User: How does this starting nanobody sit on its target, the exosporium leader peptide from Paenibacillus?

Target: MATILDYQTNDALIGGGSLPFPVTNPLLGGVELEVATINLTPAATTNLLRFEGTIGWQPDLLLATPLLPILQVRIRVGSPTGTVIYETDDSALIGTGVLTTITDNILTVSFQHSIQASVVPAGSQSYFLTVAVRGLGSISIRGPVHFGAFVIAP

Nanobody: QVQLQESGGGLVQPGGSLRLSCAASGLTSSYYYMSWYRQAPGKERELVATTFSIGDVTQYADSVKGRFTISRDNAKNTVSLQMNSLKPEDTAVYYCNLDLLRRGYADRYWGQGTQVTVSS

Predicted complex (target, then binder):
């Protein structure tokens, strides 16, 4: 029987009306933005670390050029530039058929991911939820931003 | 599924030129970025140039502007990188990259890499 040993959360941004925070491709002069941080301390290397998150985002409207930014979401361990242990990538492509423009709609990415504690450095570690853009264009993080994790004894 | 095949690497003297090519197969969307990245030993992989599948949209790293040109042939799903005025600092493994946009997500694909060595 699995046992939950700990649960840590960070609700870094609570829903709609948030200030725009433009994010662009860090390899083209932008930044990879840390949006939430949690700390976990497994009791044993056989523990599972189960991560979850939700990020509300919006592509910035461009009137002259149909740029489709890609949202890159990562979990990094140890520091905001530390080893990537998880990545998921979302696109602003919406609709069916011939969609040729980026819409001003708010989009939501959600994820769950589990690893064994043995694949990260031992002891207490910080985990950083980061966002960036791949491709061209910019995005804003509009919320919600939720980051959480469980420490589970199998 | 999606596959990328690079070619065109090699050894060249400083000031010389090379042309890299990357052919993509298995594309399932019209919306994608094709890019060249490079990685020198002991360094992180860096973006060199990128192009979007729609329009004439390209972007280059500052270190290669004016020397490198990315181009694509949509009929063959091929991207090329013309590298002129090569310097020893351009020595790296060059990777073709595809970011394929789908409804609500994106997939990322890498080629095997091709070595470019600039030395006298």
């Amino acid at each position: 029987m699995a046992t939950i040993l700990d649960y840590q959360t960070n609700d870094a941004l609570i829903g709609g009306g948030s200030l725009p925070f433009p994010v662009t491709n860090p390899l083209l002069g932008g930044v990879e933005l840390e949006v939430a941080t949690i700390n976990l301390t497994p009791a044993a290397t056989t523990n599972l670390l189960r991560f979850e998150g939700t990020i509300g985002w919006q592509p910035d409207l461009l009137l002259a050029t149909p740029l489709l930014p890609i949202l890159q979401v990562r979990i990094r361990v140890g520091s905001p530039t530390g080893t990537v242990i998880y990545e998921t990538d979302d696109s602003a492509l919406i609709g069916t058929g011939v969609l040729t423009t980026i819409t001003d709609n708010i989009l939501t990415v959600s994820f769950q991911h589990s690893i064994q504690a043995s694949v990260v450095p031992a002891g207490s570690q910080s985990y950083f939820l980061t966002v960036a853009v791949r491709g061209l264009g910019s995005i804003s993080i509009r919320g919600p931003v939720h980051f959480g994790a469980f420490v589970i004894a199998p | 599924q999606v596959q990328l095949q690079e070619s065109g690497g090699g050894l060249v003297q400083p000031g010389g030129s090379l042309r890299l090519s990357c052919a993509a197969s298995g594309l399932t969307s019209s919306y994608y970025y094709m890019s060249w990245y490079r990685q020198a030993p002991g360094k992180e992989r860096e973006l060199v140039a990128t192009t979007f599948s729609i329009g004439d949209v390209t972007q280059y790293a500052d270190s290669v502007k004016g020397r490198f040109t990315i181009s694509r042939d949509n009929a063959k799903n091929t991207v090329s990188l013309q590298m002129n005025s090569l310097k020893p600092e351009d020595t790296a493994v060059y990777y073709c990259n595809l970011d394929l946009l789908r409804r609500g997500y994106a997939d990322r694909y890498w080629g095997q890499g091709t070595q470019v060595t600039v030395s006298s």

Reply: Numbering each chain sequentially, binder Tyr33, Phe52 and Val57 cover a hydrophobic target patch around Leu68 and Leu136. CDR3 bonds to the backbone of target Asp89 and Ser91, and its Asp99 forms a salt bridge with target Arg134. All structures and binding changes here are computed, with none confirmed by measurement.

User: Would Tyr33Leu hurt the binder's grip?

Reply: Yes, predicted binding weakens sharply. Tyr33 packs against target Ile70, Gly135 and Leu136 and hydrogen-bonds to the backbone of Leu68 and Leu136. The variant has no reliable pose, perhaps because leucine cannot fill an aromatic ring's space.

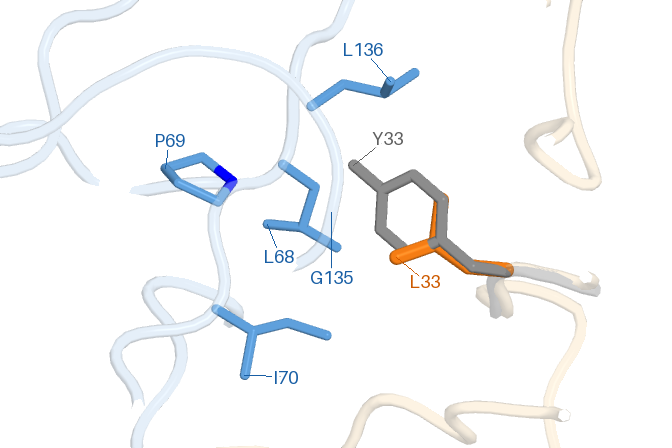
Tyr33Leu near target Leu68, Ile70 and Leu136, with the old side chain gray, the new orange and the target blue. Throughout, dashed lines are the polar contacts of just the one model drawn; the description keeps to bonds found in a majority of the models.

User: Is Asp99Val with Tyr105Arg and Ala106Pro a gain-of-affinity combination?

Reply: No, predicted affinity falls steeply. Valine cannot pair with target Arg134, and proline may disrupt the backbone bond to target Asp89. The pose is uncertain, and no single edit can be blamed.

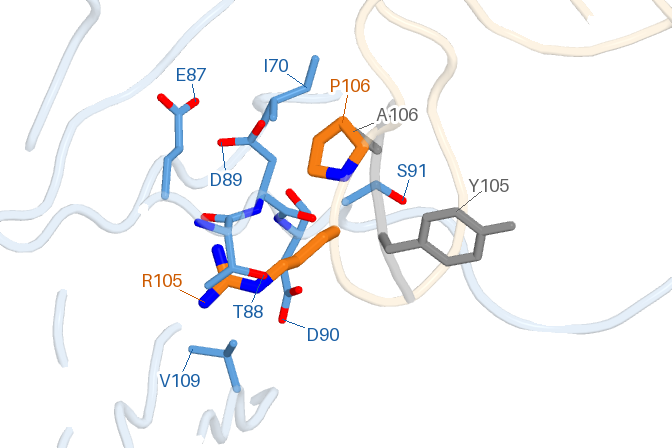
Ala106Pro and Tyr105Arg, overlaid on the earlier pose, near target Ile70, Asp89 and Asp90.

User: Rate Arg108Gly: helps, hurts, or neutral?

Reply: It is predicted to hurt badly. Binder Arg108 lies near target Arg74 and Arg134, so removing its charge looks attractive. But it also packs against Arg134, and glycine may loosen CDR3. No dependable pose emerges.

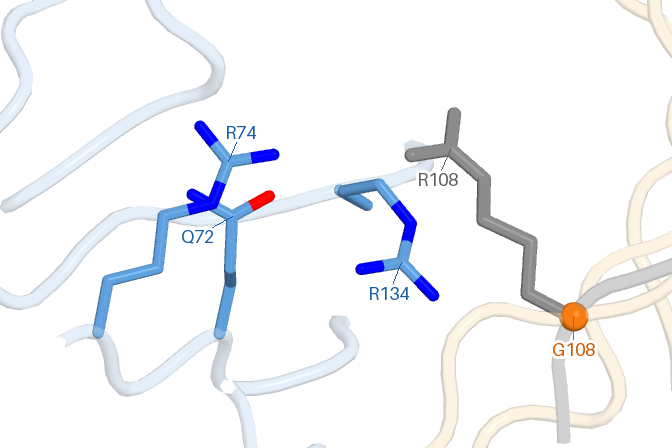
Arg108Gly, overlaid on the earlier pose, near target Arg74 and Arg134.

User: Are Tyr33Phe, Val57Ile and Arg108Ser together expected to increase affinity?

Reply: No, a large decrease is expected, with no trustworthy pose. The edits drop Tyr33's hydroxyl, add bulk beside target Leu67 and Leu136, and shorten residue 108. The last is suspect, given the glycine result, but is not isolated.

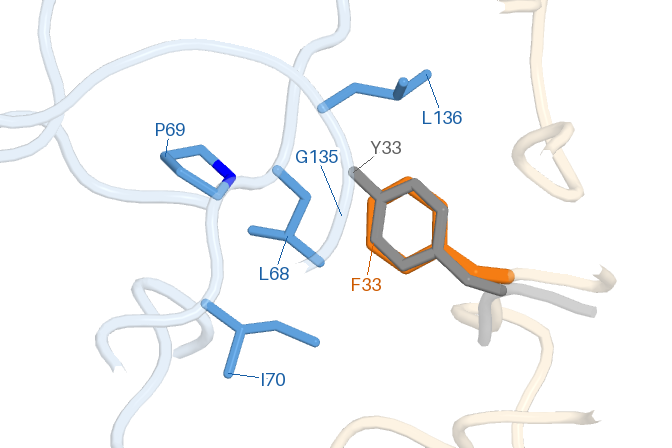
Tyr33Phe near target Leu68, Ile70 and Leu136.

User: With Tyr105Glu, would the binder hold on more firmly?

Reply: No, less firmly, by prediction. Tyr105 only grazes target Asp89, Asp90 and Ser91. Glutamate might be repelled by those aspartates, though the pose is too uncertain to tell.

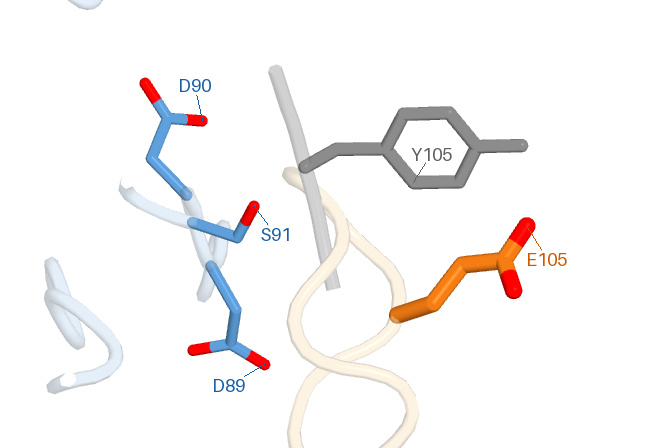
Tyr105Glu, overlaid on the earlier pose, near target Asp89, Asp90 and Ser91.

User: Do Asp99Tyr, Arg103His and Tyr105His together strengthen binding?

Reply: No, modelled binding gets much weaker, without a credible pose. Losing the salt bridge to target Arg134 is again a plausible cause, but the histidines could contribute.

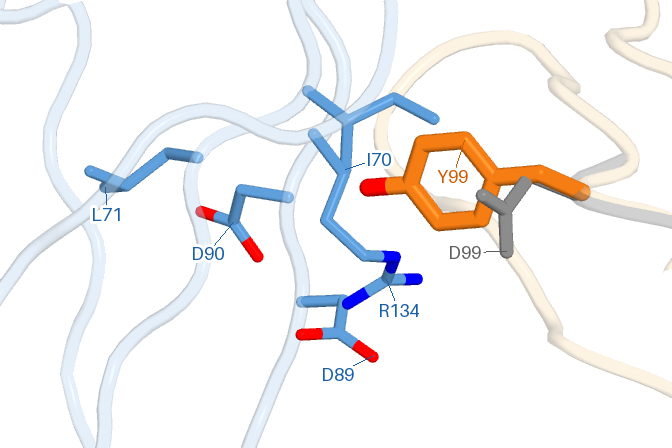
Asp99Tyr, overlaid on the earlier pose, near target Ile70 and Arg134.

User: Would Arg103Phe hurt the grip?

Reply: No, predicted binding holds steady. Arginine rests on target Gly95 and Thr96, while phenylalanine rests on Leu93, Ile94 and Gly95, apparently an even trade.

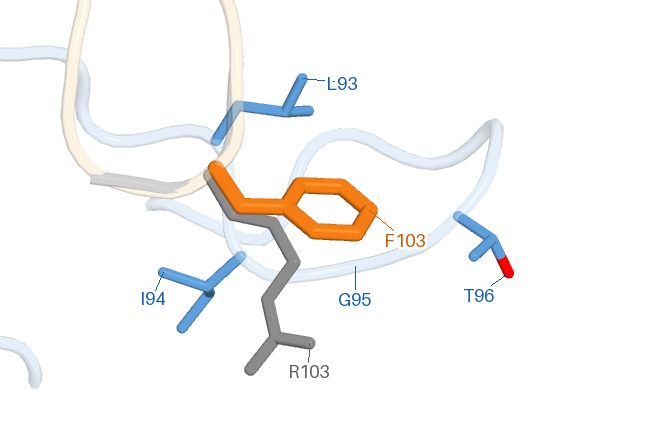
Arg103Phe along target Leu93 to Thr96.

User: Is Arg102Ser a gain-of-affinity edit?

Reply: No, computed affinity is essentially unchanged. Both residues bond to target Ser91 through their backbone, which probably makes the side chain secondary.

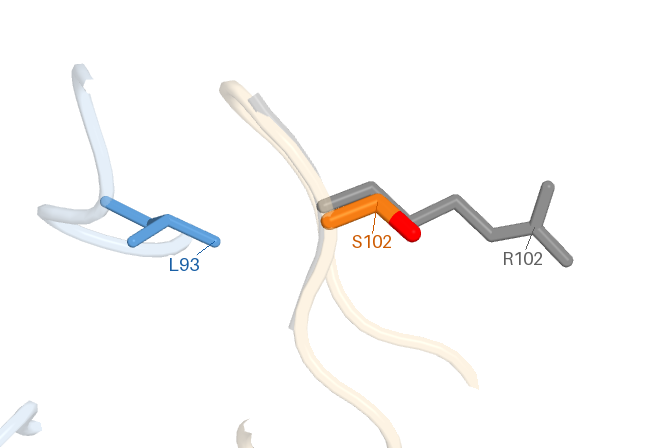
Arg102Ser near target Leu93.

User: How does Arg103Lys rate?

Reply: It is predicted to help, and becomes the current lead. Lysine keeps the charge but packs on target Ile94 instead of Gly95 and Thr96. Elsewhere, binder Gln59 gains a hydrogen bond to target Asn25 and contact with Leu27, while binder Leu47 leaves target Leu28. The benefit may partly reflect this resettling.

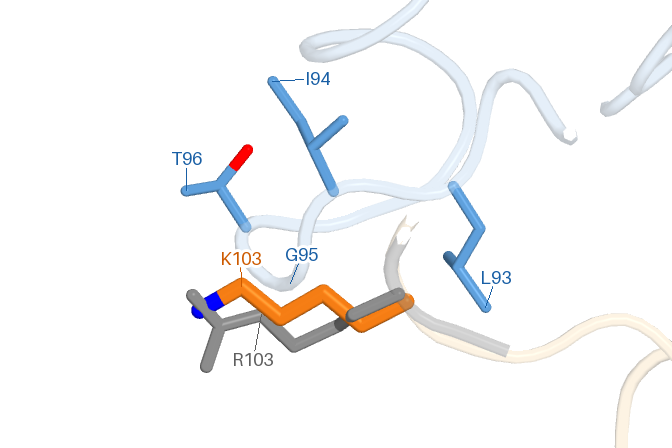
Arg103Lys along target Leu93 to Thr96.

User: Is Arg108Gly expected to increase affinity on this new lead?

Reply: No, a large decrease is again expected, with no reliable pose. Arginine's packing on target Arg134, or its support of the loop, seems to outweigh any repulsion.

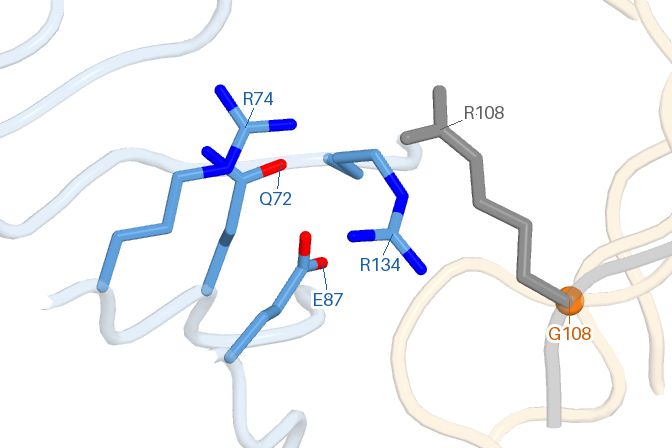
Arg108Gly, overlaid on the earlier pose, near target Arg74, Glu87 and Arg134.

User: Would Leu101Phe make the hold firmer?

Reply: No, the predicted hold is weaker. Phenylalanine keeps leucine's contacts with target Leu68, Ile70 and Ser91 and adds Leu93. However, binder Arg102 and Ala106 lose their backbone bonds to target Ser91 and Asp89, while binder Gly104 gains one to Ser91. The ring may displace the loop.

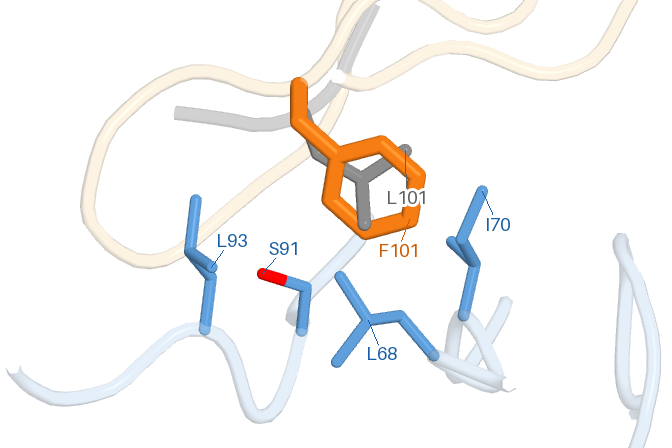
Leu101Phe among target Leu68, Ile70, Ser91 and Leu93.

User: Does Leu101Tyr strengthen binding?

Reply: No, predicted binding gets far weaker. The pose is unreliable, but a still larger, more polar side chain plausibly fits poorly against target Leu68 and Ile70.

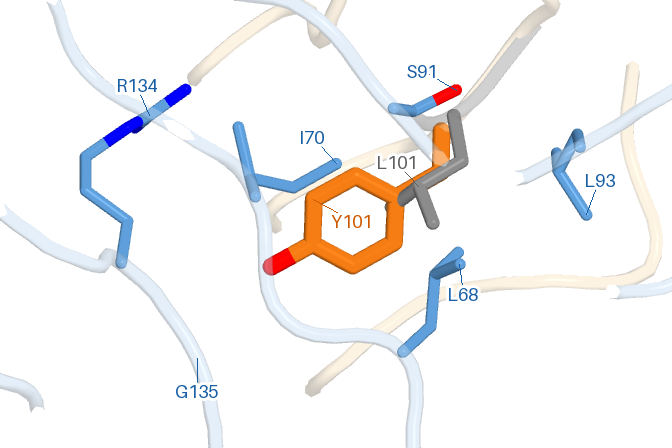
Leu101Tyr among target Leu68, Ile70 and Ser91.

User: Would Gly104Arg hurt the grip?

Reply: No, it improves predicted binding and joins Lys103 in the current lead. Glycine offers only a backbone bond to target Leu93. Arginine keeps that and adds a salt bridge with target Asp90, packing on Leu107, and hydrogen bonds involving Ser91 and the Thr108 backbone. These probably outweigh losses elsewhere, including binder Gln59's bond to target Asn25.

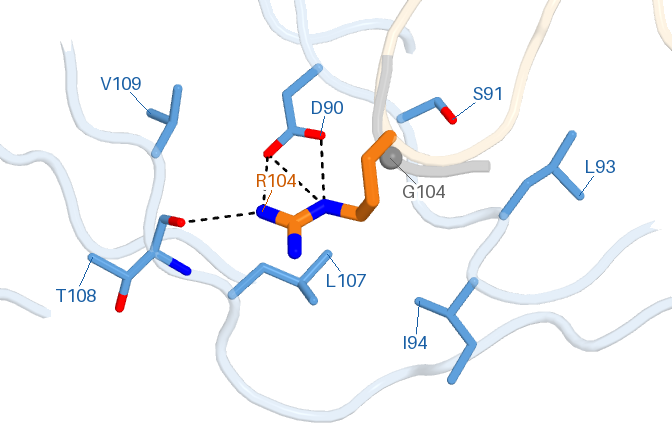
Gly104Arg near target Asp90, Leu93, Leu107 and Thr108.

User: Is Arg102Lys a gain-of-affinity edit?

Reply: No, predicted affinity stays about level. As with serine, the backbone bond to target Ser91 survives. The lead keeps Arg102.

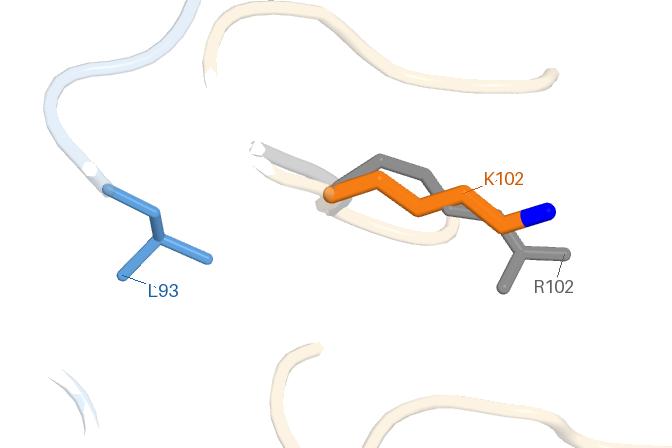
Arg102Lys near target Leu93.

User: With Arg104 in place, does Leu101Tyr help, hurt, or make no difference?

Reply: It hurts badly in the prediction. Tyrosine packs on target Leu68, Ile70 and Ser91, but binder Arg102 loses its Ser91 bond and binder Asp99 leaves Ile70. New bonds from binder Tyr31 and Arg104 apparently cannot compensate, again suggesting that a ring crowds the loop.

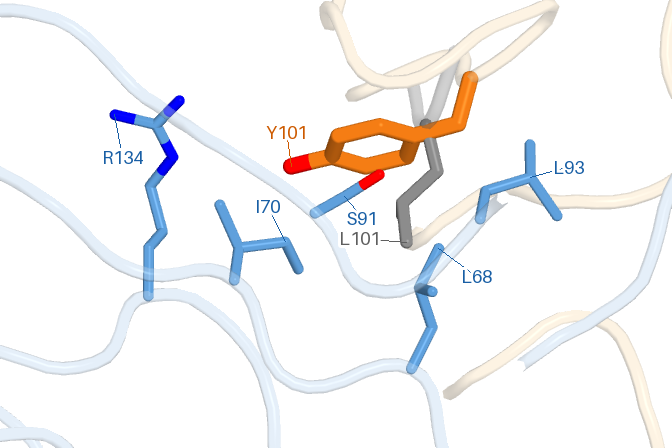
Leu101Tyr among target Leu68, Ile70, Ser91 and Leu93.

User: Are Gln59Phe, Tyr105Ser and Ala106Trp together expected to increase affinity?

Reply: No, a large decrease is expected, and the pose is doubtful. Tryptophan may be too big where alanine meets target Ile70. Yet Gln59, which touches target Leu28 and Leu136, changes too, as does Tyr105, so the cause stays open.

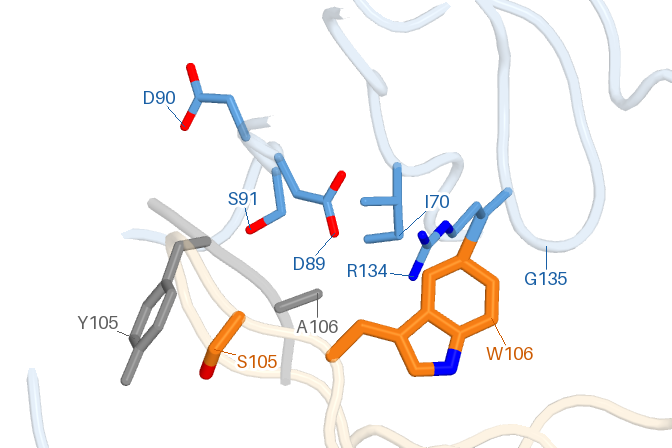
Ala106Trp and Tyr105Ser near target Ile70, Asp89 and Asp90.

User: With Tyr33Phe, Thr50Ile and Arg102Lys, would the binder hold on more firmly?

Reply: Yes, more firmly, by prediction, and all three enter the current lead. Phe33 loses tyrosine's hydrogen bonds but keeps its packing on target Leu68, Ile70, Gly135 and Leu136, suggesting the ring matters most. Residue 50 shifts from target Leu136 to Gly135, Lys102 retains the Ser91 bond, and binder Gln59 regains target Asn25. Arg102Lys alone is neutral, which points toward the other two edits without separating them.

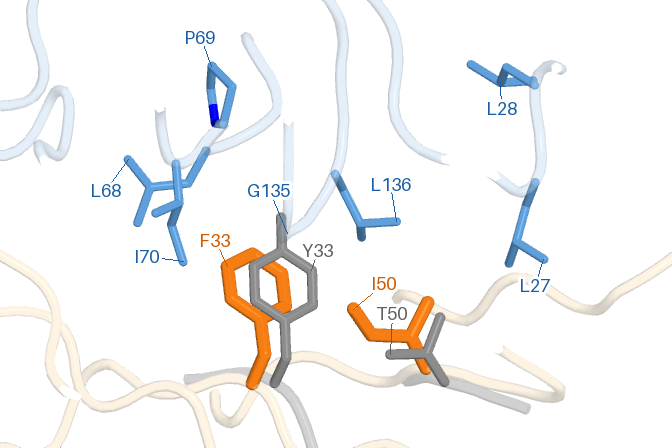
Tyr33Phe and Thr50Ile near target Leu68, Ile70, Gly135 and Leu136.

User: Does Arg104Trp strengthen binding?

Reply: No, modelled binding gets much weaker. Tryptophan still packs on target Ile94 and Leu107 and makes backbone bonds to Ser91 and Leu93, but loses the Asp90 salt bridge and the Thr108 bond. Binder Gln59 also loses target Asn25. Bulk seems a poor substitute for arginine's polar contacts.

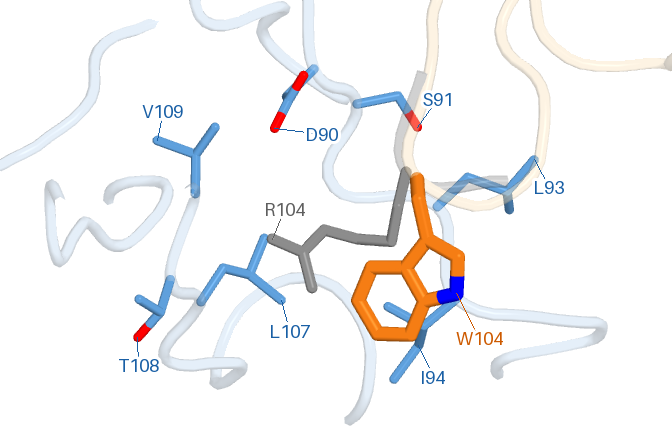
Arg104Trp near target Asp90, Ile94, Leu107 and Thr108.

User: Which design comes out best overall?

Reply: The one carrying Tyr33Phe, Thr50Ile, Arg102Lys, Arg103Lys and Gly104Arg. It is predicted to bind far better than the start, with a confidently modelled interface.

Final sequence: QVQLQESGGGLVQPGGSLRLSCAASGLTSSYYFMSWYRQAPGKERELVAITFSIGDVTQYADSVKGRFTISRDNAKNTVSLQMNSLKPEDTAVYYCNLDLLKKRYADRYWGQGTQVTVSS

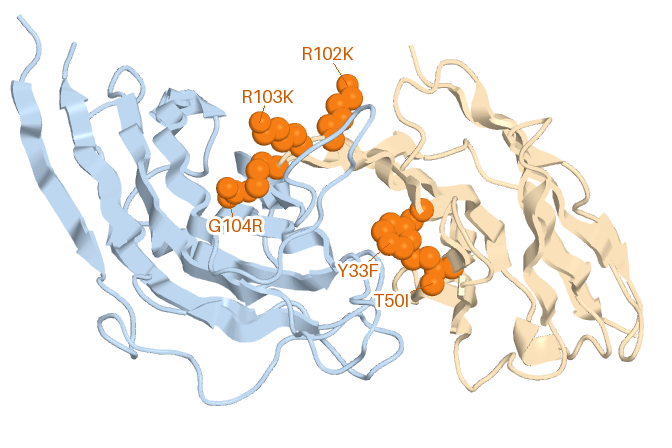
The final complex, with the target pale blue, the binder pale orange and the changed side chains as orange spheres.

User: What does this target want from a binder?

Reply: The predictions favor an aromatic ring at binder position 33 and leucine at 101, both against target Leu68 and Ile70, with Ile50 accepted nearby. They favor arginine at 104 to reach target Asp90 and Thr108, and lysine at 103 beside target Ile94. Position 102 is tolerant, since its backbone makes the contact. Asp99 and a small residue at 106 look worth keeping, though neither is changed alone.

They disfavor leucine at 33, rings at 101, tryptophan at 104, glutamate at 105, and stripping away Arg108's side chain, despite the positive target residues around it.